User: A tyrosine flanked by acidic residues marks this site on a bacterial HicB-like antitoxin domain-containing protein.

The target is MEEPRIMIKEGRLSILLAQEGMEYCAFCPELDIVTEMDSPEEAINDMIEAIKDYAEEYMGDIELYSKSPNRAHHLPYIKAISLCKTDWELKMLIEIKHGFVHV

The starting minibinder is GLERLKTIAETFMKNREEGRKLMASFLKEIADMGKEVREQLIKDVYLLKQYLRREKKKIDPEKGKEKRRAYRRGIFSLEFIEGFLKQ

Folding the sequences together gives this model.
């Protein structure tokens, strides 16, 4: 019997959402991406677009980016993202965490 | 230092392929740099990242989506360089 939930968890991403002054910050610790927007929904949406853009860039030259000490460990996440055919599938890889305060 | 980092980031903002070429060349230069030069470049990376983030914030997220995407590419390139500088 397979445990697909454990295997599917590979490549799971987090969006940590926090308010900083008048803006909302979204942070993806697995990919080290930060965005800021005027509302929580906008910050999450901008983060999703940033994740897609980063994965596209990484896949365009894996040899270059996989050599970096601070980007080599992103590769499993990038591969999981590249297998997503729709935004819906990508959102299934993402866990949104609210109430994170950044000082 | 800072001018070379600006050129790489700005090139990534405009043309990913050309940005990658400049990046590859610069990474070879980093291998020969001393500690003091690397430490100054780390400071330069921080300043330029902050600048690009502030400029990106000014752009309307709906009307300027492609321009914001370009700024993200520039910031990503600087973070990539930072990884090698701190190695």
């Amino acid at each position: 019997m397979e445990e697909p939930r454990i295997m599917i968890k590979e490549g799971r991403l987090s969006i940590l959402l926090a308010q900083e002054g008048m803006e909302y910050c979204a942070f993806c610790p697995e990919l080290d991406i930060v965005t800021e927007m005027d509302s929580p929904e906008e910050a999450i949406n901008d983060m999703i677009e940033a994740i897609k853009d980063y994965a596209e860039e990484y896949m365009g030259d894996i040899e270059l980016y996989s050599k970096s000490p601070n980007r080599a460990h992103h590769l499993p996440y990038i591969k999981a993202i590249s297998l997503c055919k729709t935004d819906w599938e990508l959102k299934m890889l993402i866990e949104i965490k609210h109430g994170f305060v950044h000082v | 230092g800072l001018e070379r980092l600006k050129t790489i980031a700005e090139t990534f903002m405009k043309n990913r392929e050309e940005g990658r070429k400049l990046m590859a060349s610069f990474l070879k230069e980093i291998a020969d740099m001393g500690k003091e030069v690397r430490e100054q470049l780390i400071k330069d990376v921080y300043l330029l990242k902050q600048y690009l983030r502030r400029e990106k914030k000014k752009i309307d997220p709906e009307k300027g989506k492609e321009k914001r995407r370009a700024y993200r590419r520039g910031i990503f390139s600087l973070e990539f360089i930072e990884g090698f500088l701190k190695q």

How do they meet?

Model: All structures and outcomes here are computed predictions, with nothing measured by experiment. That tyrosine, target Tyr54, lies against Phe76 in the binder's fourth helix. Along the same helix, binder Arg72 pairs with target Asp46, and binder Phe80 rests on target Leu64 and Tyr65. The second and third helices add salt bridges.

User: What happens with lysine in place of binder Arg72?

Model: The mutation is computed to be strongly unfavorable. Arginine pairs with target Asp46 and lies against Ala50, whereas the lysine variant has no reliable placement. Positive charge alone appears insufficient here, and the parent sequence stays.

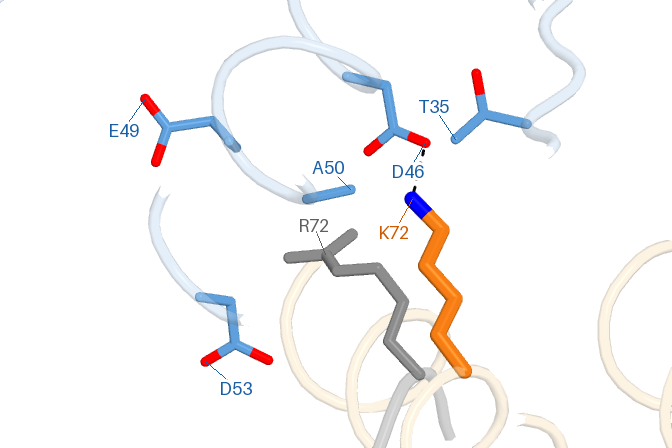
Lysine (new, orange) in place of binder Arg72 (old, gray), with target Asp46 and Ala50 (blue). The close-ups each come from a single predicted structure, whose polar contacts are dashed; the discussion ignores those that don't recur across predictions.

User: What about methionine in place of binder Arg69, with arginine in place of Glu79?

Model: This fourth-helix pair is computed to be strongly unfavorable and is dropped. The original residues meet target Asp53 and Arg71, respectively, but the variant's pose is uncertain. Repulsion from target Arg71 could contribute, though neither mutation is isolated.

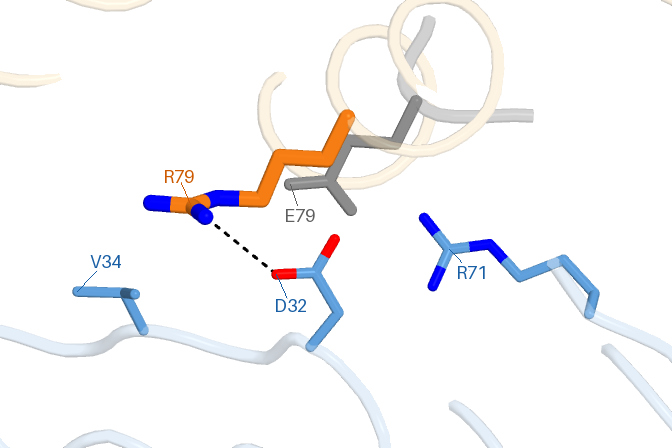
Arginine in place of binder Glu79, with target Asp32, Val34 and Arg71.

User: And phenylalanine in place of Arg16, in the binder's second helix?

Model: It is computed to be very unfavorable, so arginine stays. An aromatic ring cannot reproduce the salt bridge to target Glu57, which may be why no dependable pose emerges.

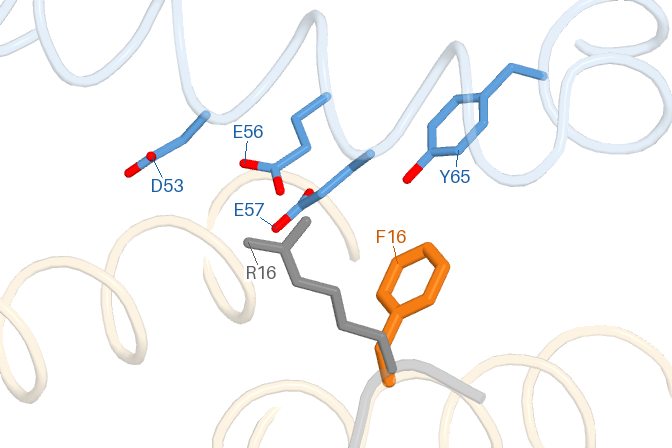
Phenylalanine in place of binder Arg16, with target Glu56 and Glu57.

User: How does alanine in place of binder Arg72 fare with proline in place of Arg73?

Model: Together they are computed to be strongly unfavorable, and neither is kept. Alanine cannot pair with target Asp46. Binder Arg73 has no consistent contact to lose, but proline could distort its helix. Either might explain the uncertain placement.

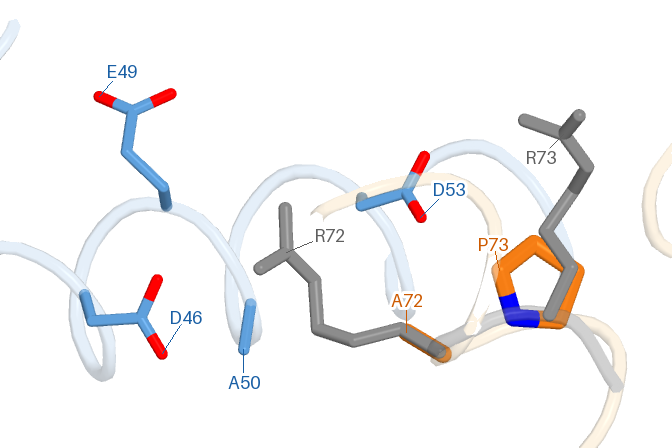
Alanine and proline in place of binder Arg72 and Arg73, overlaid on the parent's pose beside target Asp46 and Asp53.

User: Suppose the binder has histidine in place of Phe76 and leucine in place of Gly83?

Model: That round is computed to be highly unfavorable, leaving the parent sequence unchanged. Phenylalanine covers target Ile33 and Tyr54, while glycine grazes target Pro69 and Asn70. A more polar ring or added bulk might disturb the fit, but there is no trustworthy pose to show which.

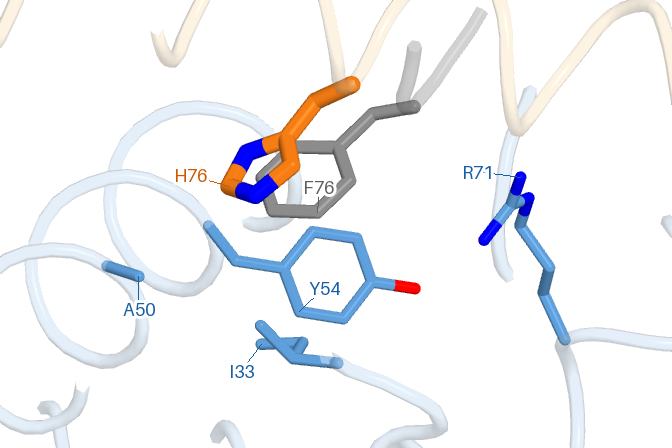
Histidine in place of binder Phe76, with target Ile33 and Tyr54.

User: What of lysine in place of binder Arg16, with aspartate in place of Glu82?

Model: The pair is computed to be strongly unfavorable and is set aside. Arginine bridges to target Glu57, and glutamate only brushes target Asn70. The variant keeps both charges yet cannot be placed reliably, suggesting that reach or shape matters.

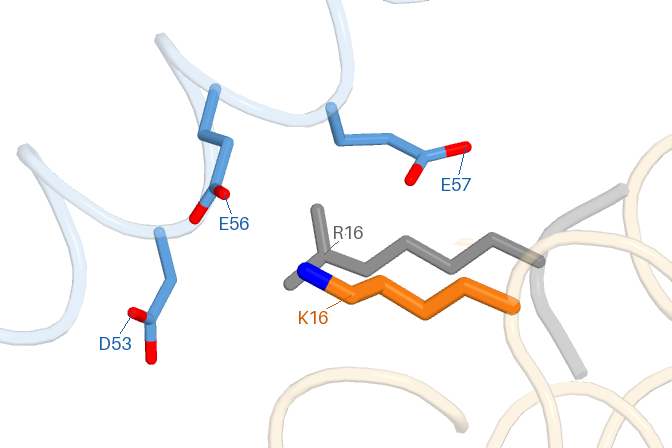
Lysine in place of binder Arg16, with target Asp53, Glu56 and Glu57.

User: And asparagine in place of binder Lys57, with tryptophan in place of Phe80?

Model: This is computed to be about neutral, so the parent sequence stays. In the third helix, asparagine trades salt bridges with target Glu23 and Glu36 for a hydrogen bond to the latter's backbone. Tryptophan still covers target Leu64 and Tyr65 and adds a hydrogen bond to Ser68. Gains and losses may cancel.

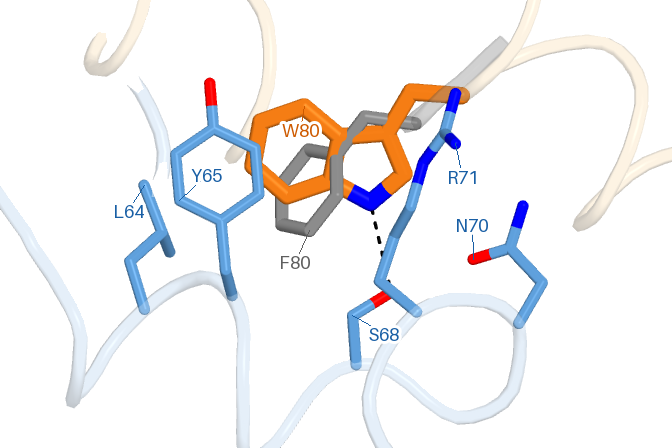
Tryptophan in place of binder Phe80, with target Leu64, Tyr65 and Ser68.

User: What does histidine in place of binder Arg69 do?

Model: It is computed to be roughly neutral and is not carried forward. Its contact shifts from target Asp53 to Glu49. Elsewhere, binder Met23 reaches target Tyr65, while binder Lys56 and Arg68 lose their bridges to target Asp46. The position appears to tolerate some variation.

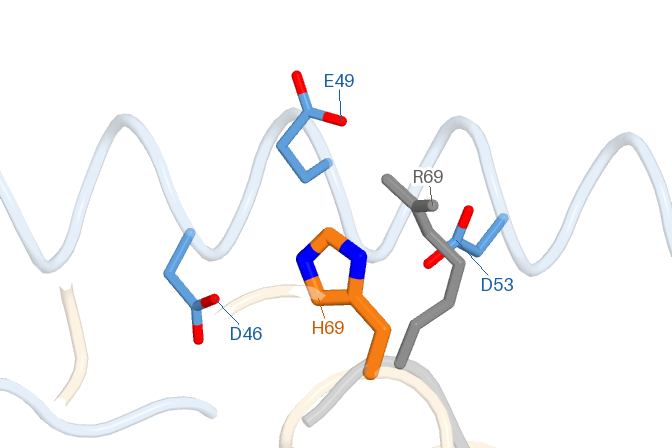
Histidine in place of binder Arg69, with target Glu49 and Asp53.

User: How about proline in place of binder Arg72?

Model: Proline is computed to be strongly unfavorable and is discarded. It cannot bridge to target Asp46 and lacks the backbone hydrogen that helices use for bonding, both plausible reasons for the unresolved pose.

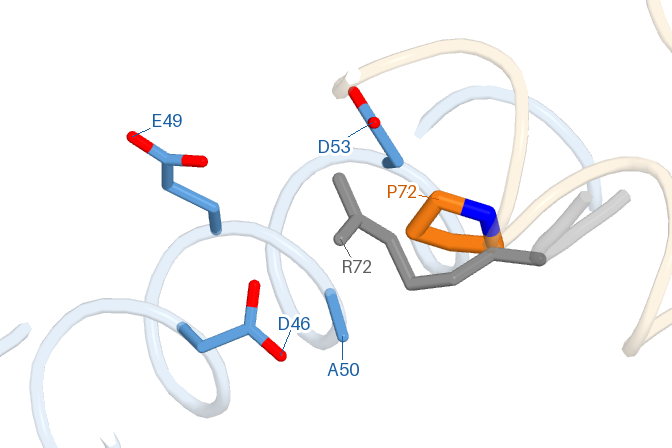
Proline in place of binder Arg72, with target Asp46 and Ala50.

User: What follows from lysine in place of binder Arg69 and tyrosine in place of Phe84?

Model: The combination is computed to be strongly favorable and becomes the parent sequence. Lysine keeps the contact with target Asp53. Tyrosine stays against target Ser68 and Pro69 but leaves Lys67, and binder Phe12 now meets target Glu57. These small shifts do not explain so large a gain, and neither mutation can be credited alone.

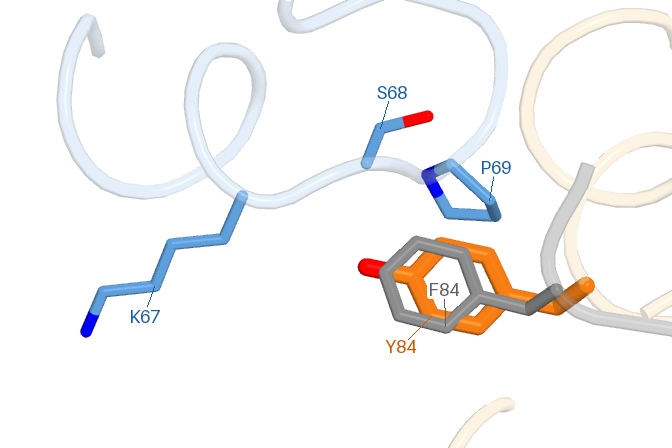
Tyrosine in place of binder Phe84, with target Lys67, Ser68 and Pro69.

User: From there, what about lysine in place of binder Arg68 and isoleucine in place of Phe76?

Model: They are computed to be very unfavorable and are dropped. Lysine keeps the bridge to target Asp46 but loses Met37. Isoleucine retains target Tyr54 and gains Tyr65, while giving up Ile33 and a backbone hydrogen bond with Arg71. A branched side chain may fill this space less well than a flat ring.

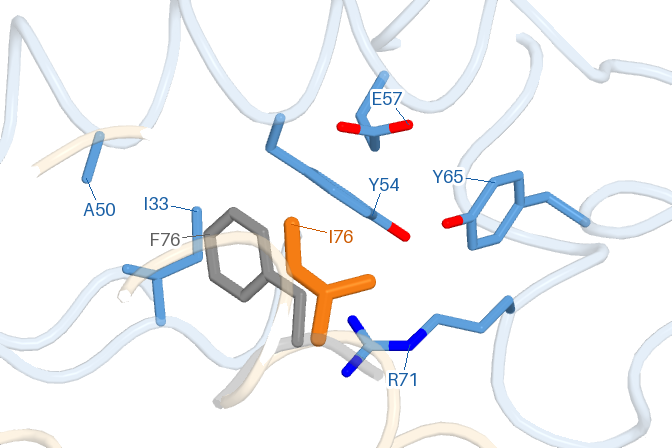
Isoleucine in place of binder Phe76, with target Ile33, Tyr54 and Tyr65.

User: And asparagine in place of binder Glu79?

Model: This single mutation is computed to be favorable and joins the parent sequence. Glutamate's salt bridge to target Arg71 and backbone hydrogen bond with Asn70 give way to a backbone hydrogen bond with Arg71. Binder Lys57 also gains a bridge to target Asp38. Removing negative charge near target Asp32 may help, provided the replacement still makes contact.

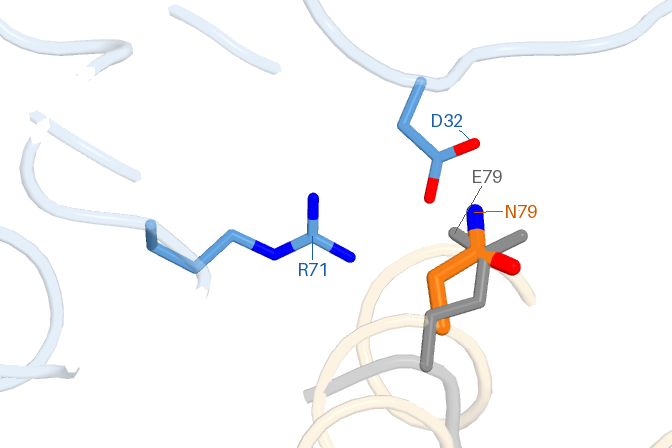
Asparagine in place of binder Glu79, with target Asp32 and Arg71.

User: What if the binder has asparagine in place of both Phe12 and Arg68?

Model: The result is computed to be unfavorable, so both originals stay. First-helix Phe12 only skims target Glu57 and Tyr65, while binder Arg68 pairs with target Asp46. Neither asparagine holds a lasting contact. The lost salt bridge is a plausible cause, though it is not isolated.

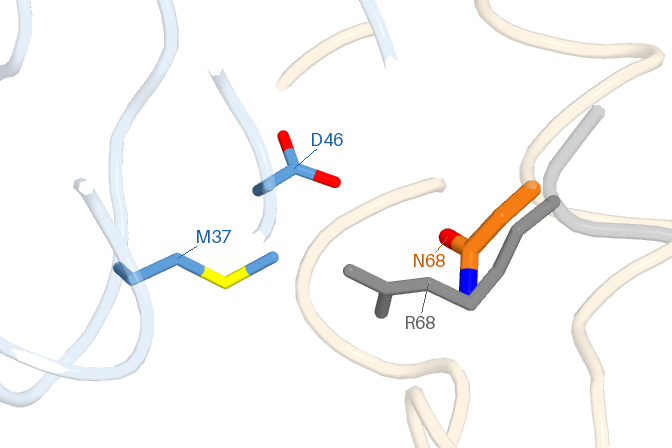
Asparagine in place of binder Arg68, with target Met37 and Asp46.

User: How do glutamine in place of binder Phe80 and isoleucine in place of Tyr84 compare?

Model: This round is computed to be unfavorable and is not retained. Glutamine hydrogen-bonds to target Leu64 and Ser68 but loses the ring's contact with Tyr65. Isoleucine touches target Pro69, without tyrosine's hydrogen bond to Ser68. The new polar contacts may not repay the lost hydrophobic cover.

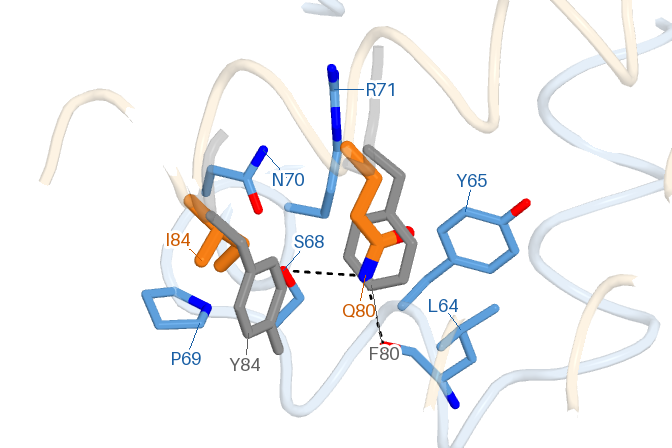
Glutamine and isoleucine in place of binder Phe80 and Tyr84, with target Leu64, Tyr65, Ser68 and Pro69.

User: And tyrosine in place of binder Arg16, with isoleucine in place of Phe76?

Model: These are computed to be unfavorable, and the parent sequence holds. Tyrosine exchanges a salt bridge with target Glu56 for a hydrogen bond to Asp61. Isoleucine meets target Tyr54 and Tyr65 but leaves Ala50 and Asp53. That again suggests a preference for phenylalanine, although both isoleucine variants carry another mutation.

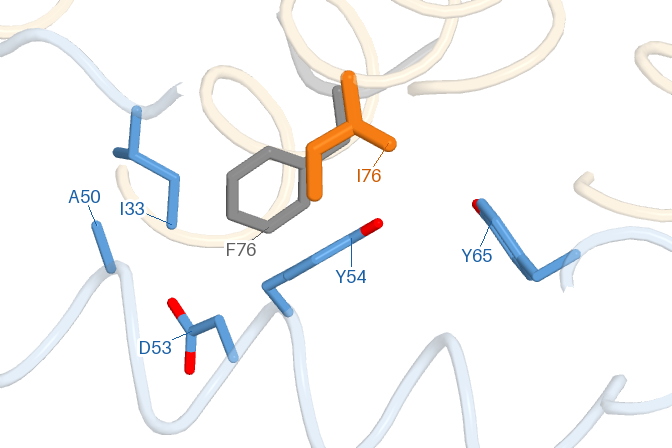
Isoleucine in place of binder Phe76, with target Ala50, Asp53 and Tyr54.

User: What about threonine in place of binder Asn79?

Model: Threonine is computed to be essentially neutral, so asparagine remains. The backbone hydrogen bond with target Arg71 fades to glancing contact with Arg71 and Asp32, while binder Tyr84 gains target Pro69. Even light contact seems enough for a small, uncharged residue here.

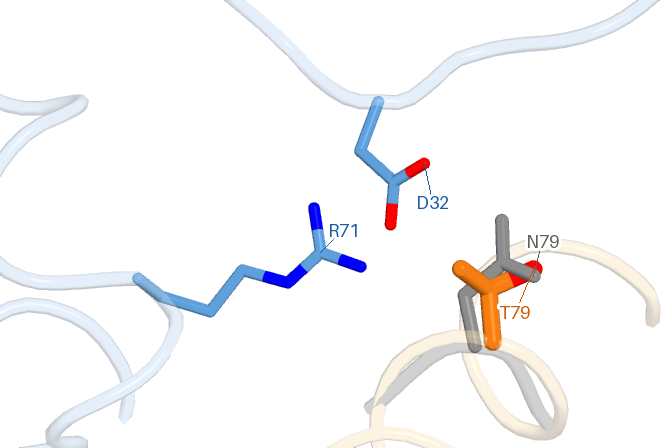
Threonine in place of binder Asn79, with target Asp32 and Arg71.

User: What comes of arginine in place of binder Lys69 and tyrosine in place of Arg72?

Model: The pair is computed to be strongly unfavorable and is dropped. The new arginine adds a bridge to target Glu49 but approaches the positive Lys52. Tyrosine hydrogen-bonds to target Asp46, replacing salt bridges to both Asp46 and Asp53. Repulsion, or no longer linking those aspartates, could be responsible.

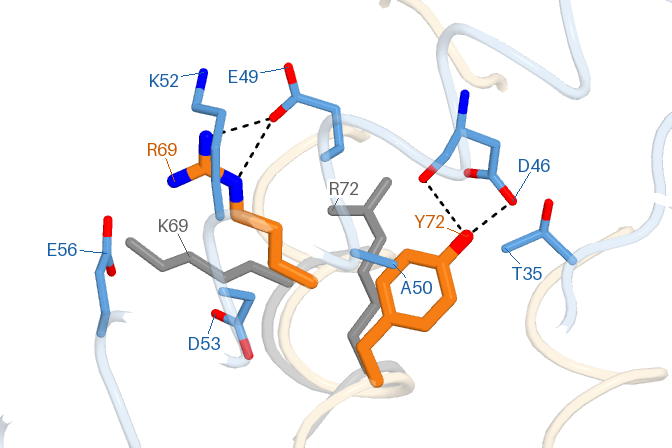
Tyrosine and arginine in place of binder Arg72 and Lys69, with target Asp46, Lys52 and Asp53.

User: And histidine in place of binder Arg72, with isoleucine in place of Phe80?

Model: Together they are computed to be favorable, and both enter the parent sequence. Histidine replaces the salt bridges to target Asp46 and Asp53 with hydrogen bonds to both, still lying against Glu49 and Ala50. Isoleucine keeps target Leu64 and Tyr65 while releasing Ser68, Asn70 and Arg71. Linking the aspartates may matter more than charge, but the mutations' contributions cannot be separated.

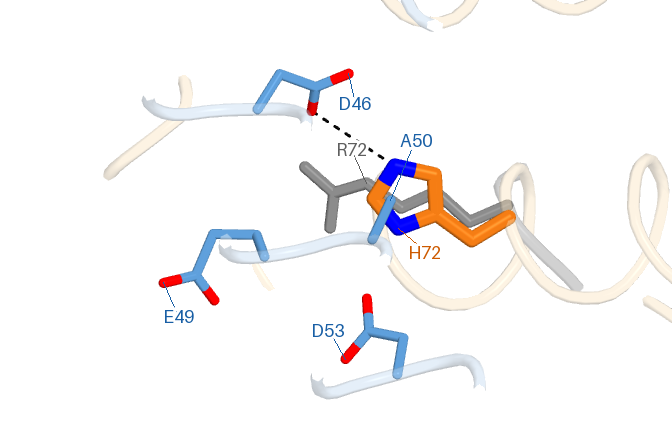
Histidine in place of binder Arg72, with target Asp46, Glu49, Ala50 and Asp53.

User: Which design ranks highest, and what does this target want?

Model: The best design, predicted to be far better than the start, is GLERLKTIAETFMKNREEGRKLMASFLKEIADMGKEVREQLIKDVYLLKQYLRREKKKIDPEKGKEKRKAYHRGIFSLNIIEGYLKQ

It carries Lys69, His72, Asn79, Ile80 and Tyr84, all in the fourth helix.

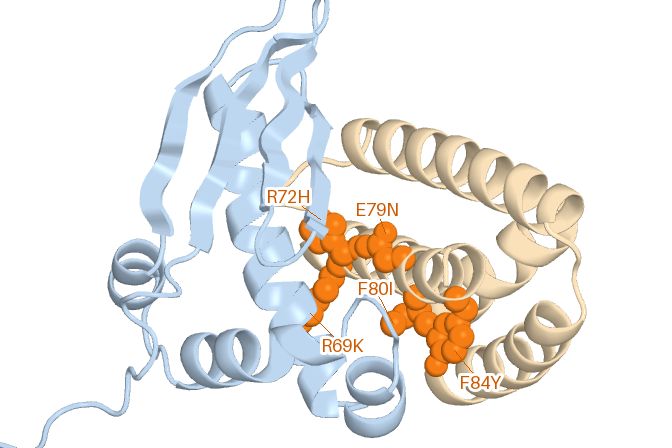
The final complex, with the target pale blue, the binder pale orange and side chains differing from the start as orange spheres.

The predictions favor hydrophobic contacts supported by partners for the target's acidic residues. Binder position 72 suits histidine or arginine linking target Asp46 and Asp53. Position 76 suits phenylalanine against target Tyr54, and position 80 a hydrophobic side chain over target Leu64 and Tyr65. A small, neutral polar residue is preferred at binder position 79, and Lys69 and Tyr84 are favored as a pair. Binder Arg16 and Arg68 supply salt bridges that appear worth keeping.

The predictions argue against lysine or proline at binder position 72 and phenylalanine at 16. Less certainly, because the evidence comes from paired mutations, they also discourage histidine or isoleucine at 76, arginine at 79 and glutamine at 80.